# Fitting a minibinder to glutathione S-transferase U11

This site on the C-terminal domain of Arabidopsis thaliana glutathione S-transferase U11 poses a problem of mixed chemistry. Its helices expose greasy side chains beside charged ones, so a binder must shield the former from water without burying the latter unpaired.

Target sequence: DPFDRAVARFWDVYIDEHCFTSINGVAVAKGEENINAAIAKLEQCMALLEETFQECSKGRGFFGGENIGFIDIGFGSMLGPLTVLEKFTGVKFIHPENTPGLFHWADRFYAHEAVKPVMPDIEKLVQFARLKF

Starting minibinder, 86 residues: MTAEQEFYAAFLKRHDKVRAMIAAETSSIKKELLMLRLPAVKVKIAIRAELTGDQELVNLYHDYMDKNDEETAKKFEDHVEMLINQ

Folding the sequences together gives this model.
């Protein structure tokens, strides 16, 4: 379906250009003001994704409704890098007060039978990040 | 081209773009952070492989994640390329 592919392409680009870039921005920021600004930018991405989850899920468990779809896979792929960032910074970007939809969604996503065997251990991701430090 | 082939082609194209960004990046810190995006792109592909029952691609993904080397990355990427061109 061309419309579904266009929507998937939009979110693929948005996640990459806003969410992943913001994750990198927080990680490299120097100085309290720059770090806080980078955090705020990432929090804006999470707020938009929370709003999108509420709209797209239609009361169901995933962005794709009853089953994982393009947005679930796209955003889900950043959960590892996001978790690494949370451990390095001590800041929670997905949490039950500000992003309740995403908070519960993440548990369902990780538990999904196609996702559980794929998602990397946090230690594996830390190895990727530390290979060149 | 099927929807699955288009899915794989789009993600592989992004993977190539990230690889190019890594090669062009002169800041060691930024380069290392870009390196996290390579496995993230492969995660997308691997989840799709699980959904479609492509166990060979899933196994290649795990080999890549276990070894984190160019050989296993290429084997994974070559398999995806083959699927795109079927």

Each mutant is compared with the baseline, the best design so far, and its mutations carry forward only if it becomes the new baseline. All structures and outcomes here are computed, and none has been checked in the laboratory.

## Along the binder's second helix

What do Leu34→His, Ala40→His and Glu50→Trp do together?

Prediction: The mutant is a far poorer predicted binder. His40 adds target Ser77 and Met78 to alanine's contact with target Phe20, Trp50 keeps glutamate's partners, and His34 finds no lasting one. The binder shifts, and its Arg14 loses a salt bridge to target Asp16. Crowding at position 40 is plausible but not isolated.

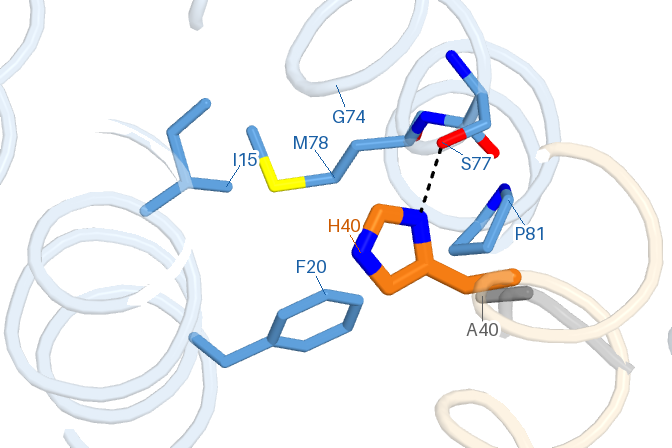
Ala40→His, with the old side chain gray, the new one orange, and target residues including Phe20, Ser77 and Met78 blue. The close-ups each come from a single predicted structure, whose polar contacts are dashed; the description keeps to bonds found in a majority of the models.

How do Leu33→Ile and Arg37→Leu fare?

Prediction: Modelled affinity holds steady. Leu37 gives up arginine's salt bridge to target Asp16 but reaches target Pro81, while Ile33 adds target Leu131. Nonpolar contact may offset the lost charge pair.

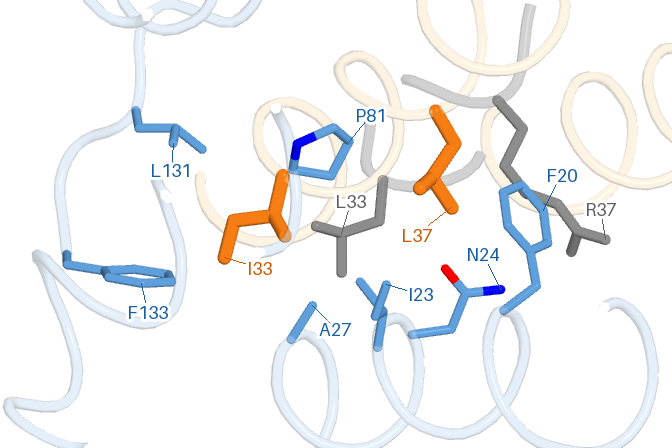
Leu33→Ile and Arg37→Leu beside target Phe20, Ala27, Pro81 and Leu131.

What about Phe7→Tyr in helix 1, with Ile29→Met and Leu51→Tyr?

Prediction: Binding is about as likely, by the model. Tyr7 stays on target Phe70, Met29 meets target Val28 and Phe88, and Tyr51 hydrogen-bonds to target Asn67. The added contacts bring no evident benefit.

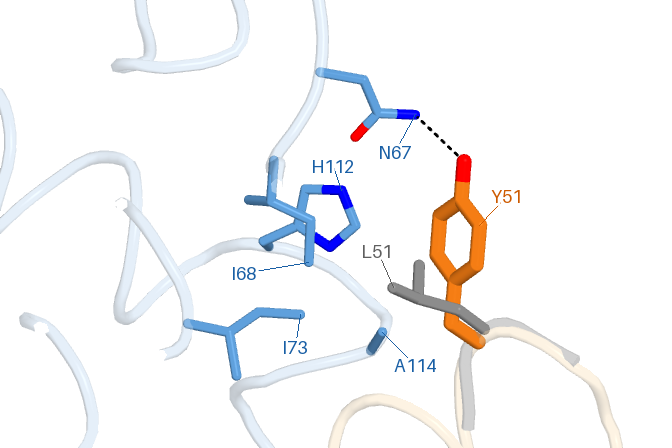
Leu51→Tyr among target Asn67, Ile68, His112 and Ala114.

Does Glu50→Ala matter?

Prediction: Expected affinity hardly moves. Alanine keeps contact with target Ala114 and loses target Pro117. The glutamate has no salt bridge here, which may make its charge dispensable.

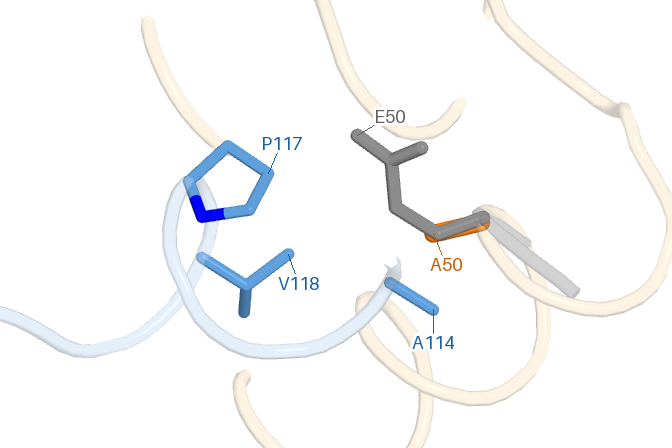
Glu50→Ala near target Ala114, Pro117 and Val118.

What follows from Ala46→Leu?

Prediction: Modelled affinity falls. Both side chains touch target Val118, but with leucine, binder Tyr61 and His62 lose their hydrogen bonds to the target backbone at Val118 and Pro117. The added bulk probably keeps helix 3 from settling against this loop.

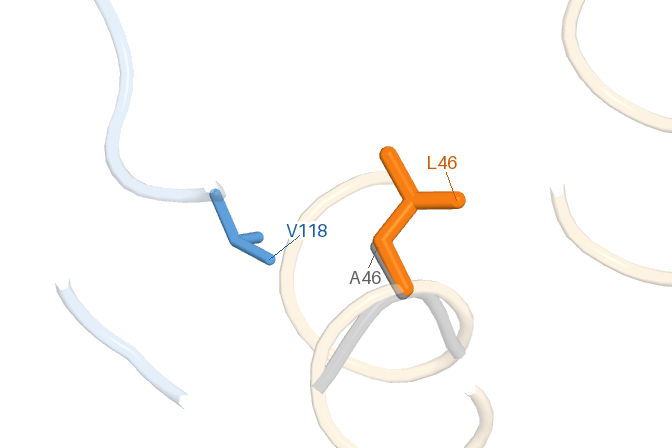
Ala46→Leu against target Val118.

## Around target Phe20 and Pro81

How do Leu33→Phe and Arg37→His compare?

Prediction: This is a better predicted binder and becomes the baseline. Where leucine touches only target Ala27, Phe33 also reaches target Ile23, Leu85, Phe88 and Leu131. His37 trades the salt bridge for target Pro81, much as Leu37 does. That points to the broad, nonpolar phenyl ring, although neither mutation is tested alone.

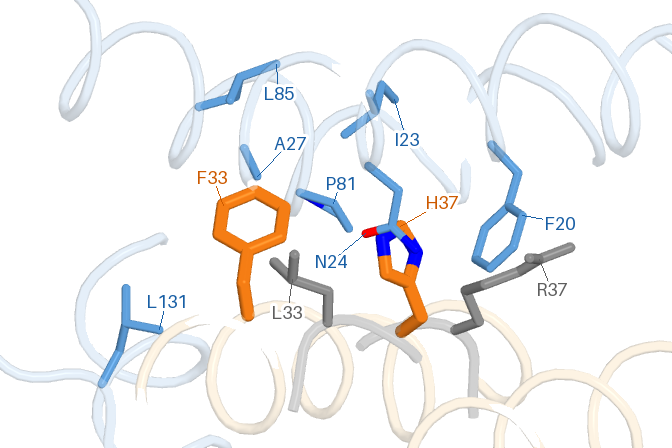
Leu33→Phe and Arg37→His with target Phe20, Ile23, Pro81 and Leu85.

What does His37→Trp do?

Prediction: It is expected to enhance affinity, and it joins the baseline. Tryptophan keeps target Phe20 and Pro81, adds target Ile23 and Met78, and hydrogen-bonds to target Asn24. Its large ring with one polar NH seems to suit a greasy patch with a polar edge.

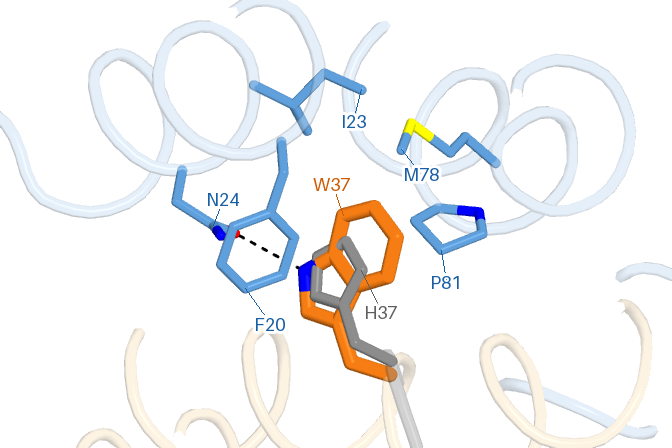
His37→Trp amid target Phe20, Ile23, Asn24, Met78 and Pro81.

## Toward target Val28 and the target's C-terminus

What comes of Glu32→Gln and Asp69→Asn?

Prediction: Computed affinity stays level. Gln32 replaces a glancing contact with a hydrogen bond to the backbone of target Arg130 and rests on target Leu131. Binder loop position 69 has no stable partner either way. A hydrogen bond at the rim may gain little over one to water.

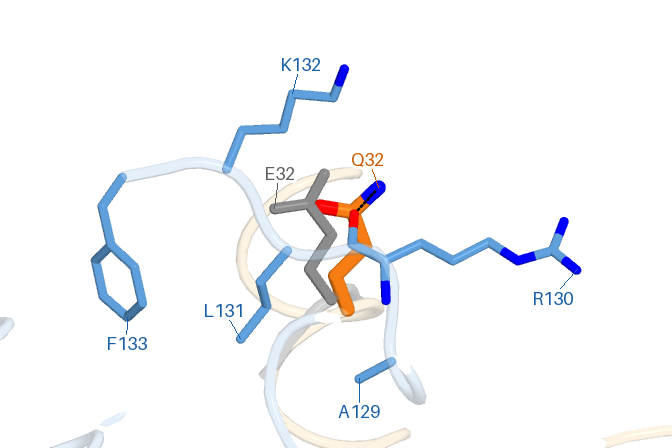
Glu32→Gln beside target Ala129, Arg130 and Leu131.

And Lys30→Tyr?

Prediction: The mutant is a comparable predicted binder. Tyrosine removes a positive charge near the target's own Lys30 and lies across target Asn24, Ala27 and Val28. It also forfeits lysine's hydrogen bonds to the target backbone, so the effects may cancel.

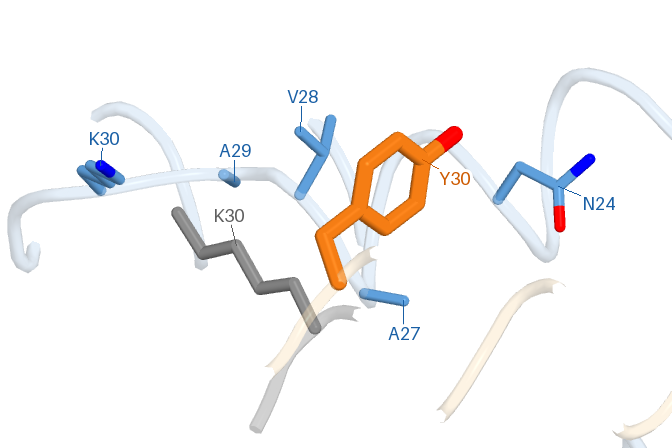
Lys30→Tyr with target Asn24, Ala27, Val28 and Lys30.

Do Ser28→Tyr, Ile47→Leu and His62→Ile change anything?

Prediction: Little change in affinity is expected. Tyr28 gains target Phe133, while Ile62 in helix 3 lets go of target Val118. Leu47 keeps isoleucine's partners, target Ile73, Phe109, Val115 and Val118, suggesting that either shape fits.

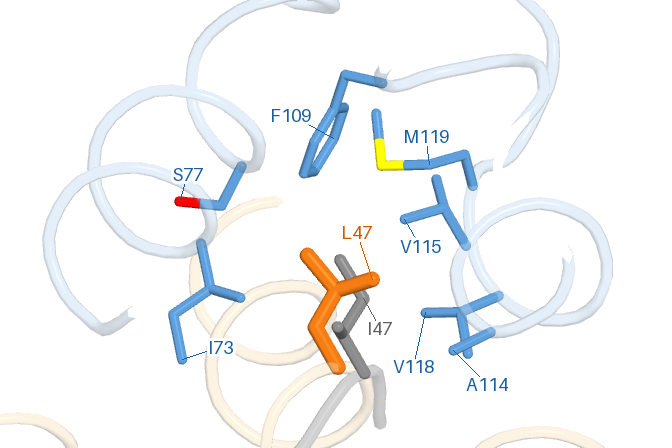
Ile47→Leu among target Ile73, Phe109, Val115 and Val118.

Where do Lys30→Asn, Pro39→Ala and Arg48→Leu lead?

Prediction: The model finds binding about equally likely. Asn30 loses lysine's bonds to the target backbone, and Ala39 only grazes target Leu125, whereas proline covers both it and target Phe128. Leu48, like arginine, leans on target Phe70. The contacts do not explain why the losses cost so little.

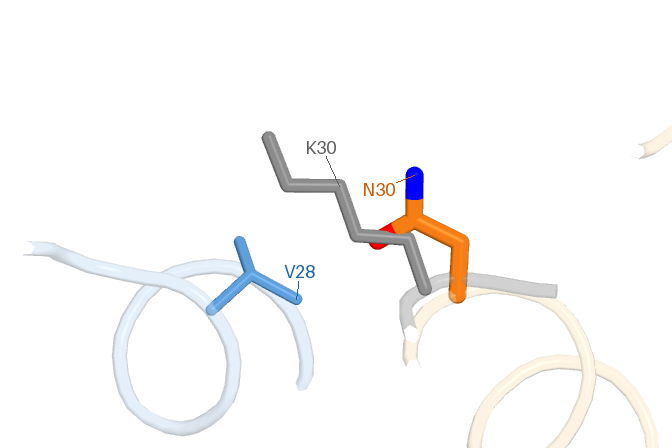
Lys30→Asn near target Val28, with the old binder laid onto the new pose.

What about Lys30→Gln with Met35→Tyr?

Prediction: Modelled affinity is essentially unchanged. Gln30 still bonds to the target backbone and replaces like-charge proximity to target Lys30 with a hydrogen bond. Tyr35 extends from target Ala129 to target Lys132 and Phe133, an edge that may be too exposed to reward more coverage.

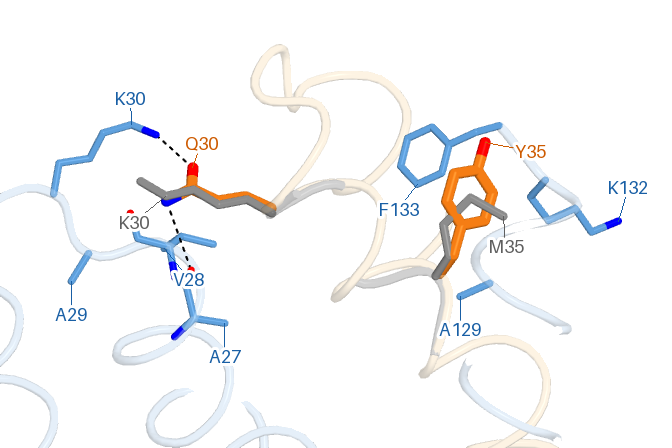
Lys30→Gln and Met35→Tyr with target Val28, Lys30, Ala129 and Phe133.

How do Glu6→Arg and Leu36→Tyr fare?

Prediction: They are expected to reduce affinity. In helix 1, Arg6 turns a salt bridge with target Arg9 into a meeting of positive charges. Tyr36 exchanges target Pro81 for target Val126 and brings a hydroxyl into greasy surroundings. Either could be responsible.

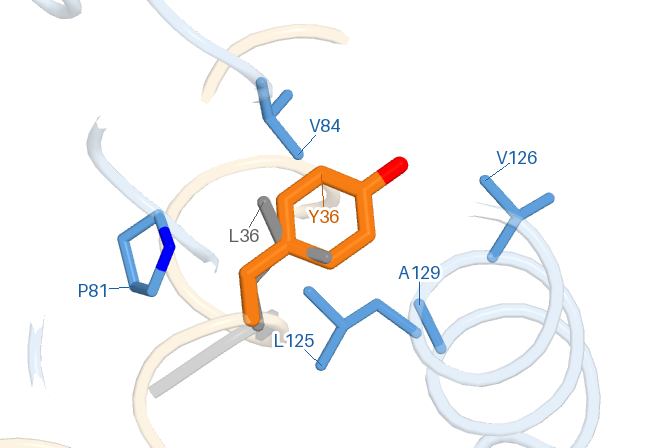
Leu36→Tyr among target Pro81, Val84, Leu125, Val126 and Ala129.

What happens with Pro39→Met, Ala46→Ile and Met65→Ile?

Prediction: Computed affinity falls sharply. Met39 gains target Pro120, but Ile65 in helix 3 loses it, along with target Phe128 and a backbone hydrogen bond to target Lys124. Several helix 1 contacts with target Phe20 also vanish. Ile46 still touches target Val118, and its bulk may hurt as leucine's seems to, though the effects cannot be separated.

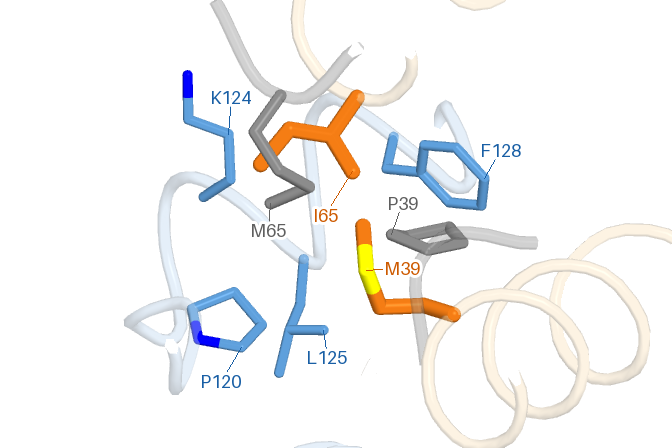
Pro39→Met and Met65→Ile beside target Pro120, Lys124, Leu125 and Phe128.

## Around target Phe88, Phe70 and Asp12

What do Phe11→Gln, Phe33→Trp and Arg48→Leu do together?

Prediction: The mutant is more likely to bind, by the model, and becomes the baseline. Trp33 keeps target Ala27, Val84, Leu85 and Phe88, trading target Ile23 and Pro81 for target Leu131. Gln11 replaces a ring with no lasting target contact and just brushes target Asp12. Leu48 stays on target Phe70 and also appears in an earlier neutral mutant. The larger ring at 33 may fit better, but the credit belongs to the set.

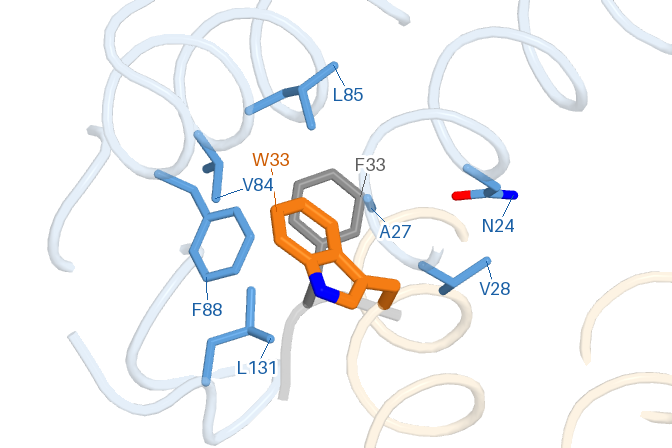
Phe33→Trp amid target Ala27, Val84, Leu85, Phe88 and Leu131.

How do Phe7→Tyr, Lys17→Ile and Asp66→Asn compare?

Prediction: Expected affinity is much the same. Tyr7 keeps target Phe70 and Ile73. Ile17 in helix 1 drops a salt bridge to target Asp16, while Asn66 in helix 3 turns a faint contact with target Lys124 into a hydrogen bond, perhaps compensating.

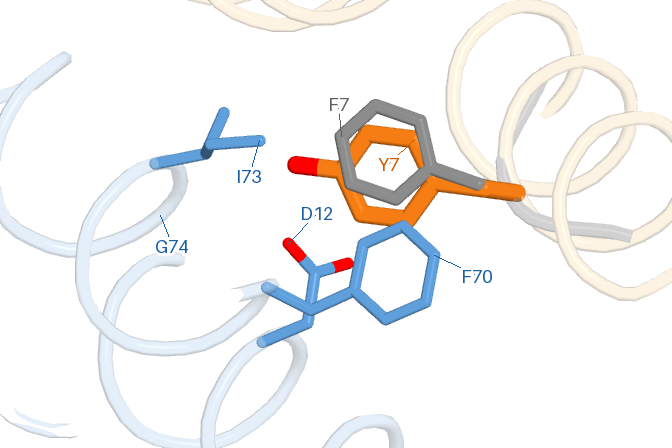
Phe7→Tyr near target Asp12, Phe70, Ile73 and Gly74.

What is the effect of Lys44→Leu and Asp66→Glu?

Prediction: The result is a poorer predicted binder. Leu44 in helix 2 still touches target Ile73 and Ser77 but cannot make lysine's salt bridge to target Asp12. Glu66, like aspartate, only skims target Lys124, so the lost charge pair is the likelier cause.

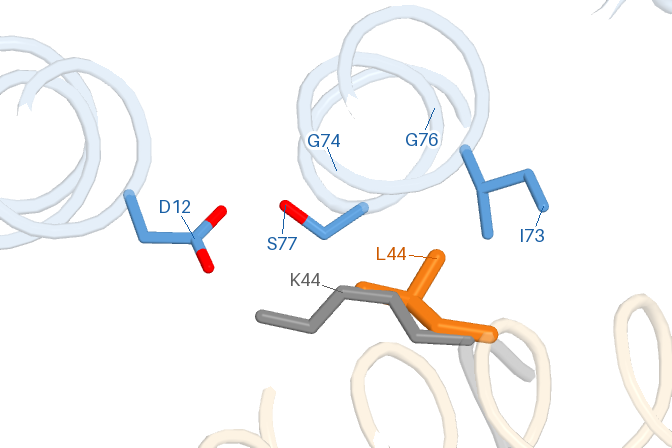
Lys44→Leu beside target Asp12, Ile73 and Ser77.

## The whole interface

The best design of the series carries Phe11→Gln, Leu33→Trp, Arg37→Trp and Arg48→Leu, and is a far better predicted binder than the start.

Final sequence: MTAEQEFYAAQLKRHDKVRAMIAAETSSIKKEWLMLWLPAVKVKIAILAELTGDQELVNLYHDYMDKNDEETAKKFEDHVEMLINQ

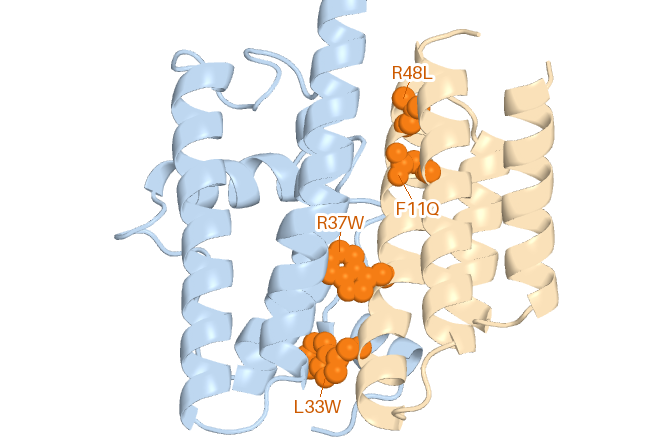
The final complex, with the target pale blue, the binder pale orange and the side chains that differ from the start as orange spheres.

The predictions favor an interface carried by helix 2, with large aromatics at binder positions 33 and 37 covering the nonpolar surface from target Phe20 to target Phe88. Trp37, which also hydrogen-bonds to target Asn24, has the clearest support because it is tested alone.

Less directly, they favor keeping leucine at 36, methionine at 65, and the salt bridges from binder Lys44 to target Asp12 and from binder Glu6 to target Arg9. Binder position 47 accepts isoleucine or leucine, and position 7 phenylalanine or tyrosine. Extra rim contacts from positions 28, 30, 32 and 35 bring little predicted benefit.

The model argues against bulk at binder position 46, and possibly at 40, where alanine appears to let the helices lie close to the target. Mutants that reverse the charge at 6 or remove it at 44 are also disfavored.